The starting design was an antibody Fv set against the putative monooxygenase YcnE from Marinilabiliaceae. Its structures and all the effects on binding described here came from computation, not experiment.

Target sequence: MILITVNFYPSAKHKEDFVLAFNKLAEASRKEDGCITYDIYPKGDGSSEFFLLEKWESKAKLDAHGKSAHFVEFMNAPKEWYEKETKITVYNAKEIE

Starting design: VH: QVQLQQPGAELVKPGASVKVSCKASGYTSTVPFMYWVKQRPGQGLEWIGRILPVLDIVNYNQKFKGKATLTVDKSSSTAYMQLSSLTSEDSAVYYCAINLVLSPERGEYWGQGTSVTVSS VL: DIVMTQSQKFMSTSVGDRVSVTCKASQNVKDFVAWYQQKPGQSPKALIYSASYRESGVPDRFTGSGSGTDFTLTISNVQSEDLAEYFCQQVYAFPFTFGAGTKLELK

Computed backbone of the complex, before any changes:
Amino acid sequence: MILITVNFYPSAKHKEDFVLAFNKLAEASRKEDGCITYDIYPKGDGSSEFFLLEKWESKAKLDAHGKSAHFVEFMNAPKEWYEKETKITVYNAKEIE
Amino acid sequence: QVQLQQPGAELVKPGASVKVSCKASGYTSTVPFMYWVKQRPGQGLEWIGRILPVLDIVNYNQKFKGKATLTVDKSSSTAYMQLSSLTSEDSAVYYCAINLVLSPERGEYWGQGTSVTVSS
Amino acid sequence: DIVMTQSQKFMSTSVGDRVSVTCKASQNVKDFVAWYQQKPGQSPKALIYSASYRESGVPDRFTGSGSGTDFTLTISNVQSEDLAEYFCQQVYAFPFTFGAGTKLELK
Repeated sequence: MILITVNFYPSAKHKEDFVLAFNKLAEASRKEDGCITYDIYPKGDGSSEFFLLEKWESKAKLDAHGKSAHFVEFMNAPKEWYEKETKITVYNAKEIE
Repeated sequence: QVQLQQPGAELVKPGASVKVSCKASGYTSTVPFMYWVKQRPGQGLEWIGRILPVLDIVNYNQKFKGKATLTVDKSSSTAYMQLSSLTSEDSAVYYCAINLVLSPERGEYWGQGTSVTVSS
Repeated sequence: DIVMTQSQKFMSTSVGDRVSVTCKASQNVKDFVAWYQQKPGQSPKALIYSASYRESGVPDRFTGSGSGTDFTLTISNVQSEDLAEYFCQQVYAFPFTFGAGTKLELK
């Protein structure tokens, strides 16, 4: 299983633009074959920061995600939307029983 | 400043392979797209494919599937494009480029190009 | 593949003029178009992203406009250093295709 965590740092000015674009990405991504989890959470402290948790069945399914129209569209966001660099971390993970 | 360094020229024989390097520096983003473009004399630009190293995602123009193989050495920030089974149609200038996304560092930067010459 | 058509291969101009380079996509690409400048013996230089946003360090005499299928790069107050070849590119769908280019020449 591929586990991905993402920290997004949209500016306060563009927070609503980011949320609309992300909701479109997430809705389409959850429908993909091999997408186990695609959930975003606001930080909850009044900031514009968001955390995304992704789980993918395999590397091949993640590769297919990278080709998707919804992924390409999201990656085309203007630089003005972000006040800090998005942080992405990828794990090869196994659930402990 | 963002810089991409490529070798200036590669002279290779038909049927061989060549691996063209592209060393990137001058940025702090961990989410670059790195991609390659072919330009033959008097012709336009052809997009070969791209790699997003952080997710280990590689996307190819179908025309170049099997011809080009894209990899990245993350520790040296060096992208590689291997061209296999070389023919005269592969003689061209090959550019690497970097696109910084999801970041206030967003921008697009190109290497100076590598002239690949396939000759008998 | 999405075809990006630059109908004019050459355009003649004079320093101080205003010129517009056009690009037409074979299908709707929203605003996912980039523009590049290339001088002889040099690599392409990115000018515009997302149809209308200037890359850092690009003079404001370069303006991108359009959406959907019709896109324009406008150069106001043309300078001698602006005499180059200009390419559009769609970054909407793979493969990210380029136009054939438009050479801007001195009258």

Numbering is sequential along each chain. H: and L: mark the heavy and light chains, and unprefixed residues belong to the target.

CDR-H3 lay where a target helix ran into a long loop, with H:Leu102 packed against Phe74, Met75, Tyr82 and Thr86, and H:Pro104 along Tyr82 to Lys84. CDR-H1 and CDR-H2 covered a hydrophobic patch comprising Ile4, Phe71, Met75 and Ile88. The light chain met the helix at Lys67, Val72, Glu73 and Asn76. Each candidate was made from, and compared with, the best design so far, called the incumbent.

## Candidate 1

Combining H:D56E with L:F94L was predicted to give worse binding. H:Asp56 had rested against Lys59, and L:Phe94 against Lys67 and Val72. The new complex could not be modelled reliably, so the contacts offered no explanation.

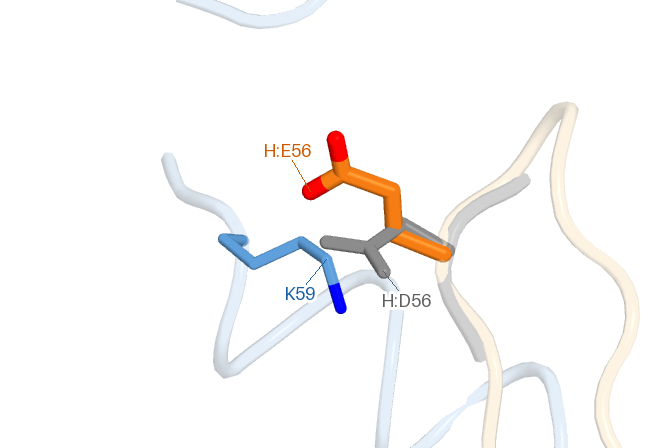
H:D56E beside Lys59, with the old side chain gray, the new one orange and target residues blue. Here and below, any dashes link polar atoms that lie close in one sampled model; the text goes by what most predictions agree on, which may be fewer bonds.

## Candidate 2

Alone, H:D56E was expected to reduce affinity. The longer glutamate kept the charge and a hydrogen bond from its backbone to Lys59, but no longer packed against that lysine. H:Ser29 also lost its bond to Glu85, while H:Leu55 reached Ile88.

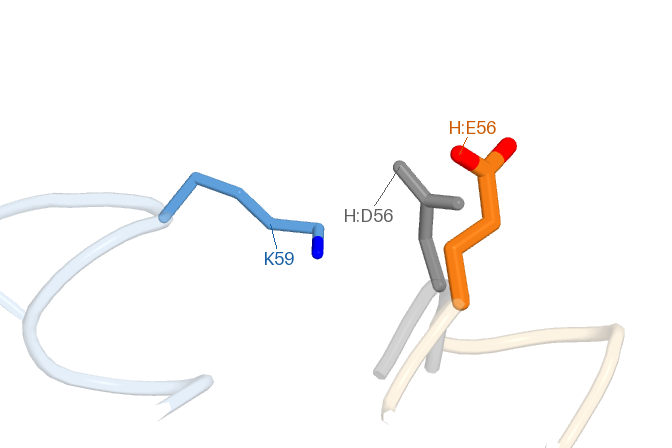
H:D56E and the target's Lys59.

## Candidate 3

With H:M34F and L:V91K, the design was predicted to bind better and became the incumbent. Neither residue at H:34 touched the target consistently, and L:Lys91 retained valine's main-chain bond to Asn76. The gains lay elsewhere: H:Arg106 and L:Tyr49 packed against Pro78, and L:Ser50 bonded to the Asn76 backbone. An indirect improvement in fit seemed plausible, though neither change was isolated.

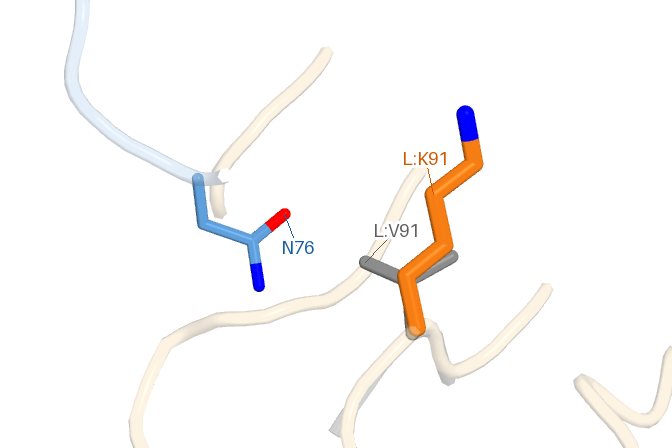
L:V91K next to Asn76.

## Candidate 4

The single change H:E105R was expected to enhance affinity and was carried forward. In CDR-H3, H:Glu105 had placed a negative charge close to Glu85. Arginine only grazed that residue, so the benefit probably came from relieving repulsion rather than forming a salt bridge.

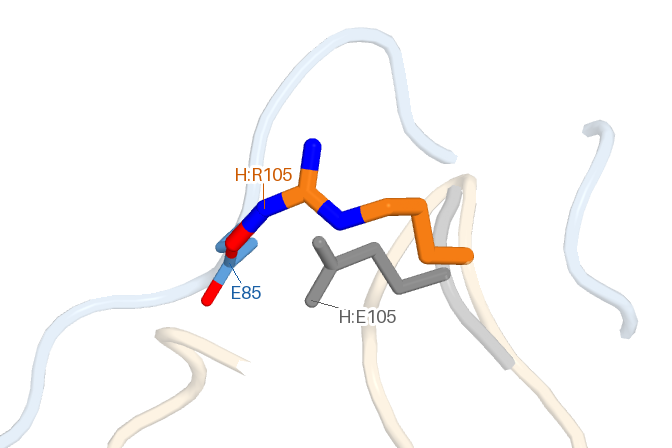
H:E105R near Glu85.

## Candidate 5

H:L55F, H:I57L and H:L102V together were predicted to bind far worse. The two CDR-H2 residues broadened their contacts, with H:Phe55 adding Leu62, Gly66 and Val90. The shorter H:Val102, however, no longer reached Phe74, and H:Phe33, H:Asp56 and H:Arg106 each lost a packing partner. The added bulk may have disturbed the fit around it.

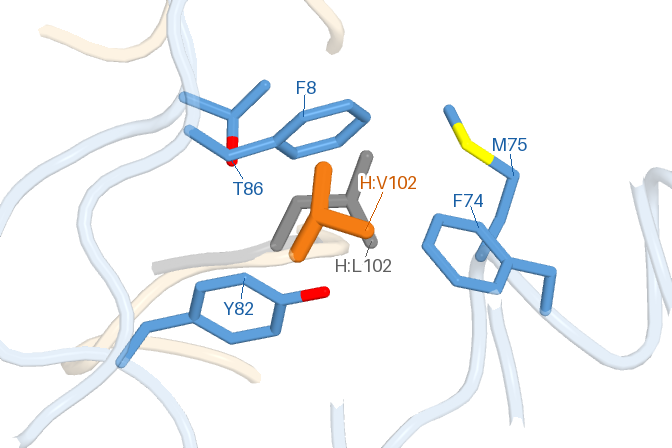
H:L102V among Phe8, Phe74, Met75, Tyr82 and Thr86.

## Candidate 6

Introducing L:Y49V and L:Y92L left predicted affinity about the same, and the incumbent stayed. Valine gave up the framework tyrosine's packing on Pro78 and its bond to the Lys79 backbone, and H:Arg106 and L:Tyr53 also left Pro78. L:Leu92 packed against Glu73, where tyrosine had only brushed Val72, perhaps offsetting those losses.

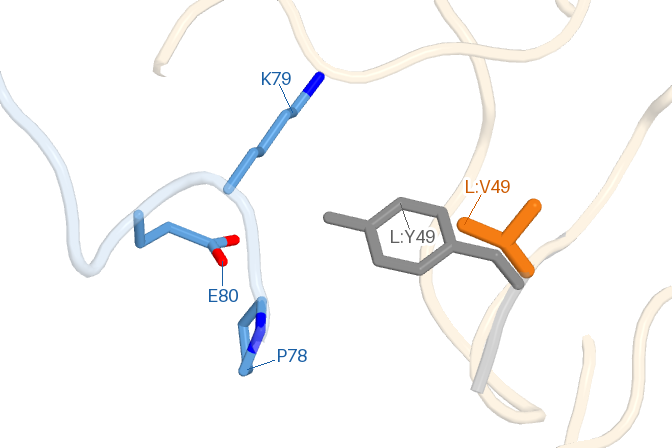
L:Y49V with Pro78, Lys79 and Glu80.

## Candidate 7

Repeated on the current incumbent, H:D56E made no clear difference to expected affinity and was not kept. Glutamate again preserved the backbone bond to Lys59 without the packing, but this time H:Ile57 gained contact with Leu62. The cost of this change apparently depended on its surroundings.

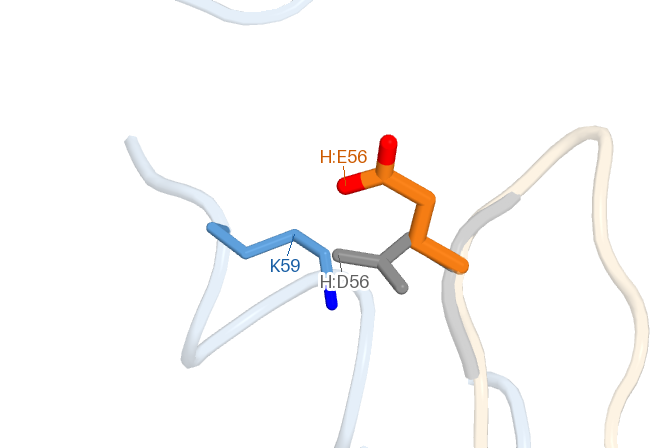
H:D56E alongside Lys59.

## Candidate 8

A design carrying H:R106W, L:K30H and L:S56Y was predicted to bind much worse. H:Arg106 had lain against Pro78 and Lys79, L:Lys30 had formed a salt bridge with Glu73, and L:Ser56 had hydrogen-bonded to Lys79. None of the aromatic replacements held a lasting contact, and the binder shifted. These polar partners may have been better served by the original charged and small side chains.

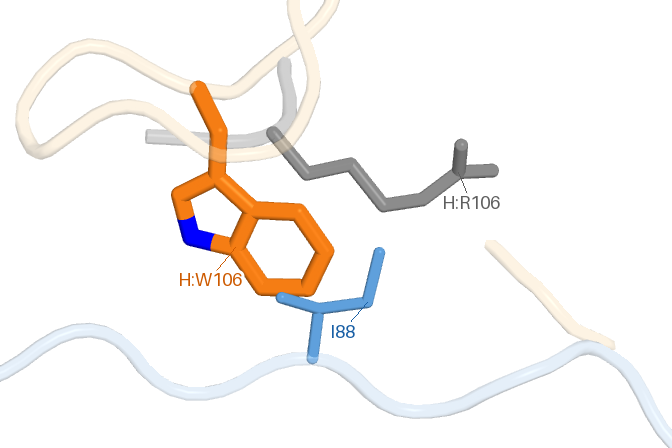
H:R106W with Ile88, the old binder superimposed on the new pose.

## Candidate 9

The changes H:D56H, L:Y92H and L:F96L were expected to reduce affinity. H:His56 kept only the backbone bond to Lys59, L:His92 remained peripheral, and the smaller L:Leu96 lost phenylalanine's contact with Val72. The missing packing may have outweighed new heavy-chain contacts with Gly66 and Phe71.

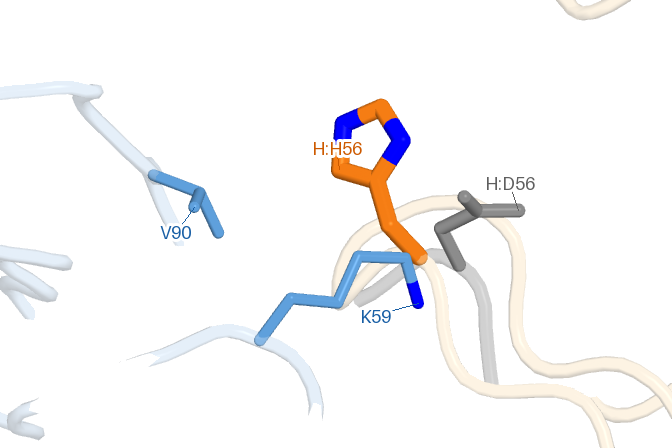
H:D56H near Lys59 and Val90.

## Candidate 10

For H:I57F, H:L102K and H:S103R, the prediction was far worse binding. H:Phe57 spread beyond Gly66 and H:Arg103 formed a salt bridge with Glu80, but the binder moved. H:Lys102 abandoned leucine's site for Lys84 and Glu85, suggesting that a charged side chain was poorly suited to the largely hydrophobic pocket.

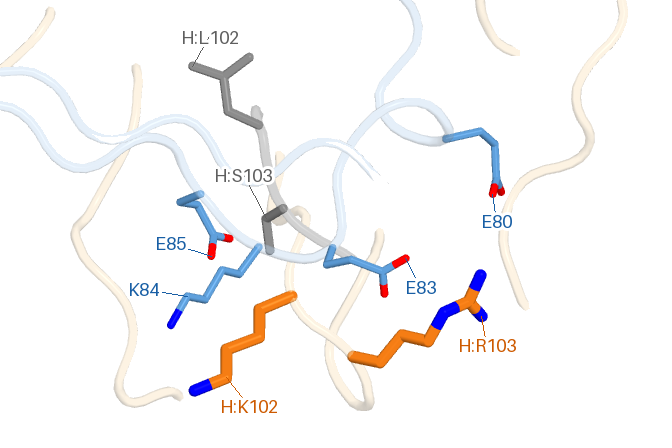
H:L102K and H:S103R with Glu80, Glu83, Lys84 and Glu85, the old binder overlaid on the new pose.

## Candidate 11

L:S56T was predicted to bind about as well as the incumbent and was not adopted. Threonine, which also carries a hydroxyl, preserved the hydrogen bond to Lys79. New contacts from H:Ile57 to Leu62 and from H:Asn59 to Gly66 brought no evident advantage.

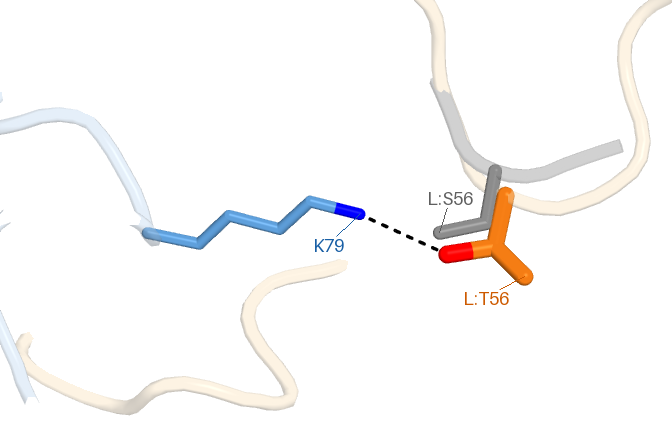
L:S56T beside Lys79.

## Candidate 12

Pairing H:L102A with H:P104M was expected to reduce affinity sharply. No dependable model of the complex emerged, so any explanation was tentative. Alanine would fill little of leucine's pocket, and replacing the proline that lay along Tyr82 to Glu85 could have loosened CDR-H3.

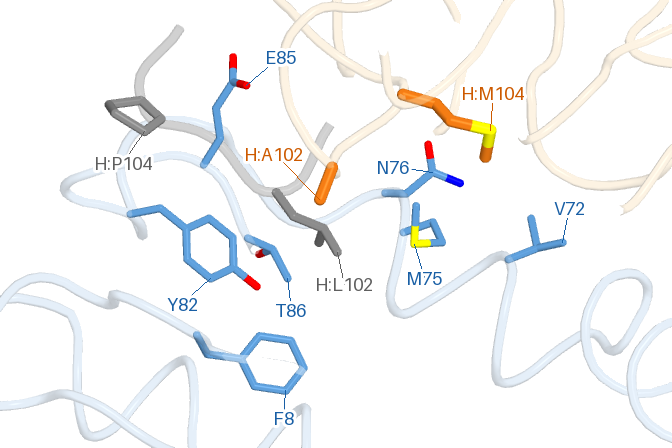
H:L102A and H:P104M with Phe8, Val72, Met75, Asn76, Tyr82, Glu85 and Thr86.

## Candidate 13

The combination of H:F33L, H:L102H and H:P104L was predicted to bind better and replaced the incumbent. H:Leu33 stayed on Met75. H:His102 surrendered the Thr86 contacts but packed against Phe74, Met75, Trp81 and Tyr82, and hydrogen-bonded to Tyr82 and the Phe74 backbone. Its polar ring appeared to suit both the pocket's aromatic walls and its bonding groups. H:Leu104 left Tyr82 but added a main-chain bond to Glu85, plausibly through the amide hydrogen that proline lacks.

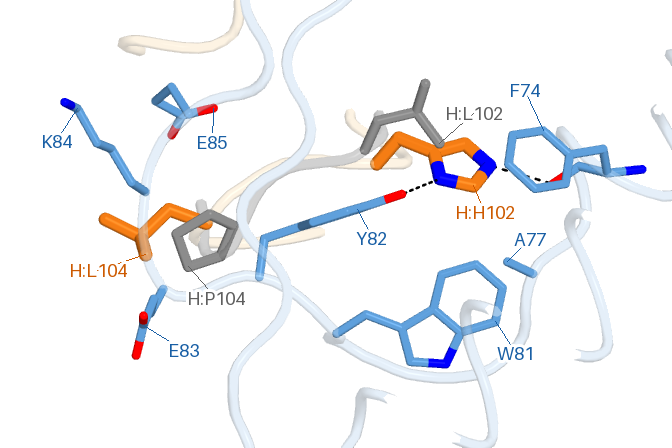
H:L102H and H:P104L among Phe74, Ala77 and Trp81 to Glu85.

## Candidate 14

Making H:T28S while reverting H:H102L and H:L104P was expected to reduce affinity. The Thr86 contacts returned, but histidine's hydrogen bonds and the bond from H:104 to Glu85 disappeared. Serine also lost H:Thr28's packing and hydrogen bond with Glu85. This supported the value of the CDR-H3 pair, although the third change confounded the comparison.

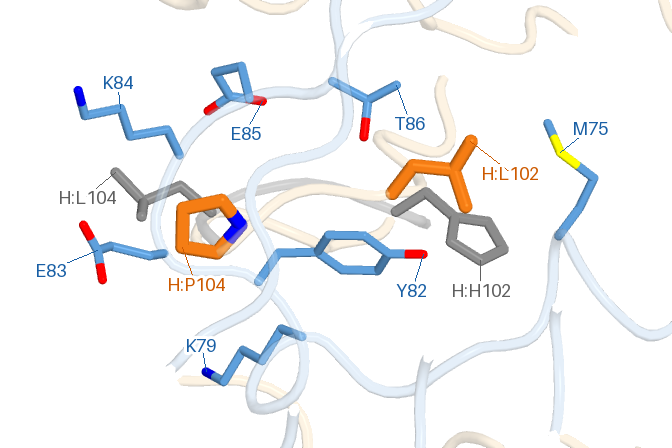
H:H102L and H:L104P with Met75, Lys79 and Tyr82 to Thr86.

## Candidate 15

Predicted binding was essentially unchanged by H:L33F and H:L104I, so neither was retained. Phenylalanine covered Met75 as leucine had, and isoleucine reproduced the contacts along Glu83 to Glu85, though H:Leu52 left Phe71. Both positions seemed to tolerate a related hydrophobic residue.

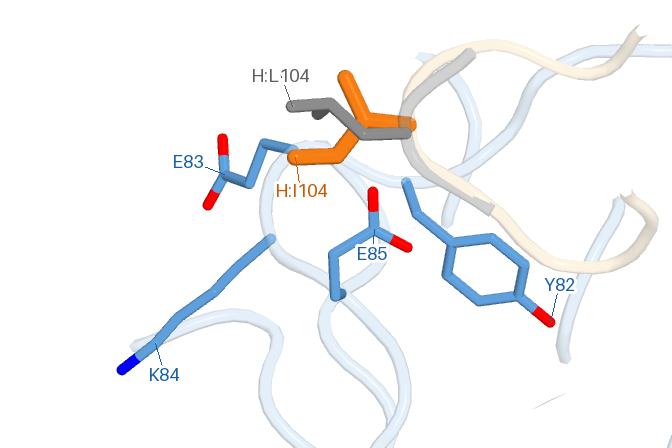
H:L104I along Tyr82, Glu83, Lys84 and Glu85.

## Candidate 16

With H:V101Y and H:L104R, the design was predicted to bind far worse. H:Val101 had packed against Met75, and H:Leu104 against Glu83 to Glu85. Tyrosine may have crowded the site, or arginine may have clashed with Lys84, but the new pose was too uncertain to tell.

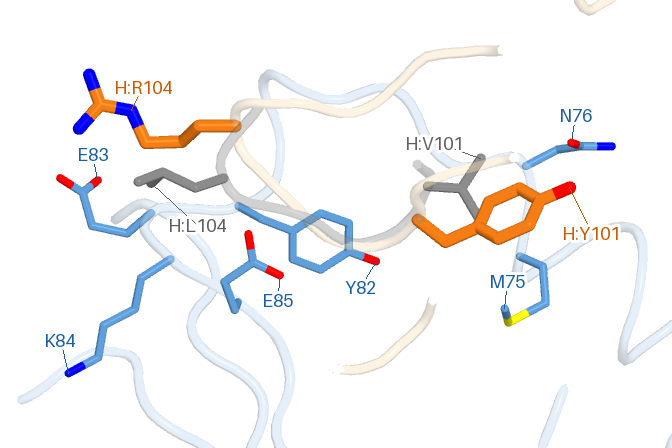
H:V101Y and H:L104R with Met75, Asn76 and Tyr82 to Glu85.

## Candidate 17

H:T30Q together with H:D56W was expected to reduce affinity. H:Trp56 kept both Lys59 contacts and added Ile2, whereas H:Gln30 lost threonine's hydrogen bond to the Thr86 backbone and only skimmed the surface. The short hydroxyl side chain may have mattered more than the extra packing.

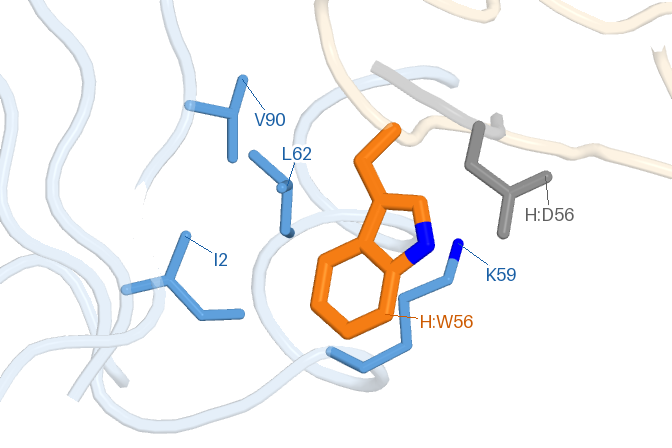
H:D56W among Ile2, Lys59, Leu62 and Val90.

## The resulting interface

Candidate 13 was the best design overall. It carried H:F33L, H:M34F, H:L102H, H:P104L, H:E105R and L:V91K, had a confidently modelled interface, and was predicted to bind far better than the starting design.

Final design: VH: QVQLQQPGAELVKPGASVKVSCKASGYTSTVPLFYWVKQRPGQGLEWIGRILPVLDIVNYNQKFKGKATLTVDKSSSTAYMQLSSLTSEDSAVYYCAINLVHSLRRGEYWGQGTSVTVSS VL: DIVMTQSQKFMSTSVGDRVSVTCKASQNVKDFVAWYQQKPGQSPKALIYSASYRESGVPDRFTGSGSGTDFTLTISNVQSEDLAEYFCQQKYAFPFTFGAGTKLELK

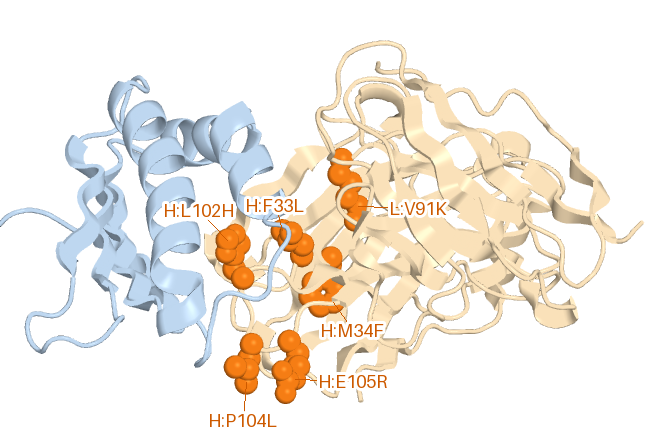
The final complex, with the target pale blue, the binder pale orange and the side chains that differ from the start as orange spheres.

The predictions favored an interface centered on CDR-H3. The preferred arrangement placed histidine at H:102, packing and hydrogen-bonding among Phe74, Met75, Trp81 and Tyr82, with leucine or isoleucine at H:104 along Glu83 to Glu85. Near Glu85, arginine at H:105 was favored over glutamate.

Around this center, the best design kept hydrophobic residues at H:33 and H:101 on Met75, and aliphatic ones at H:31, H:52, H:54, H:55 and H:57 over the neighboring patch. It held the edges with threonines at H:28 and H:30, H:Asp56 against Lys59, H:Arg106 on the target loop, L:Lys30 paired with Glu73, and phenylalanines at L:94 and L:96 on Val72.

The predictions argued against an acid at H:105 and, less firmly because the changes came in groups, against small residues or lysine at H:102, tyrosine at H:101 with arginine at H:104, and aromatic replacements for the polar contacts with Glu73 and Lys79. Extra bulk in CDR-H2 added contacts, but never appeared in a design predicted to bind better.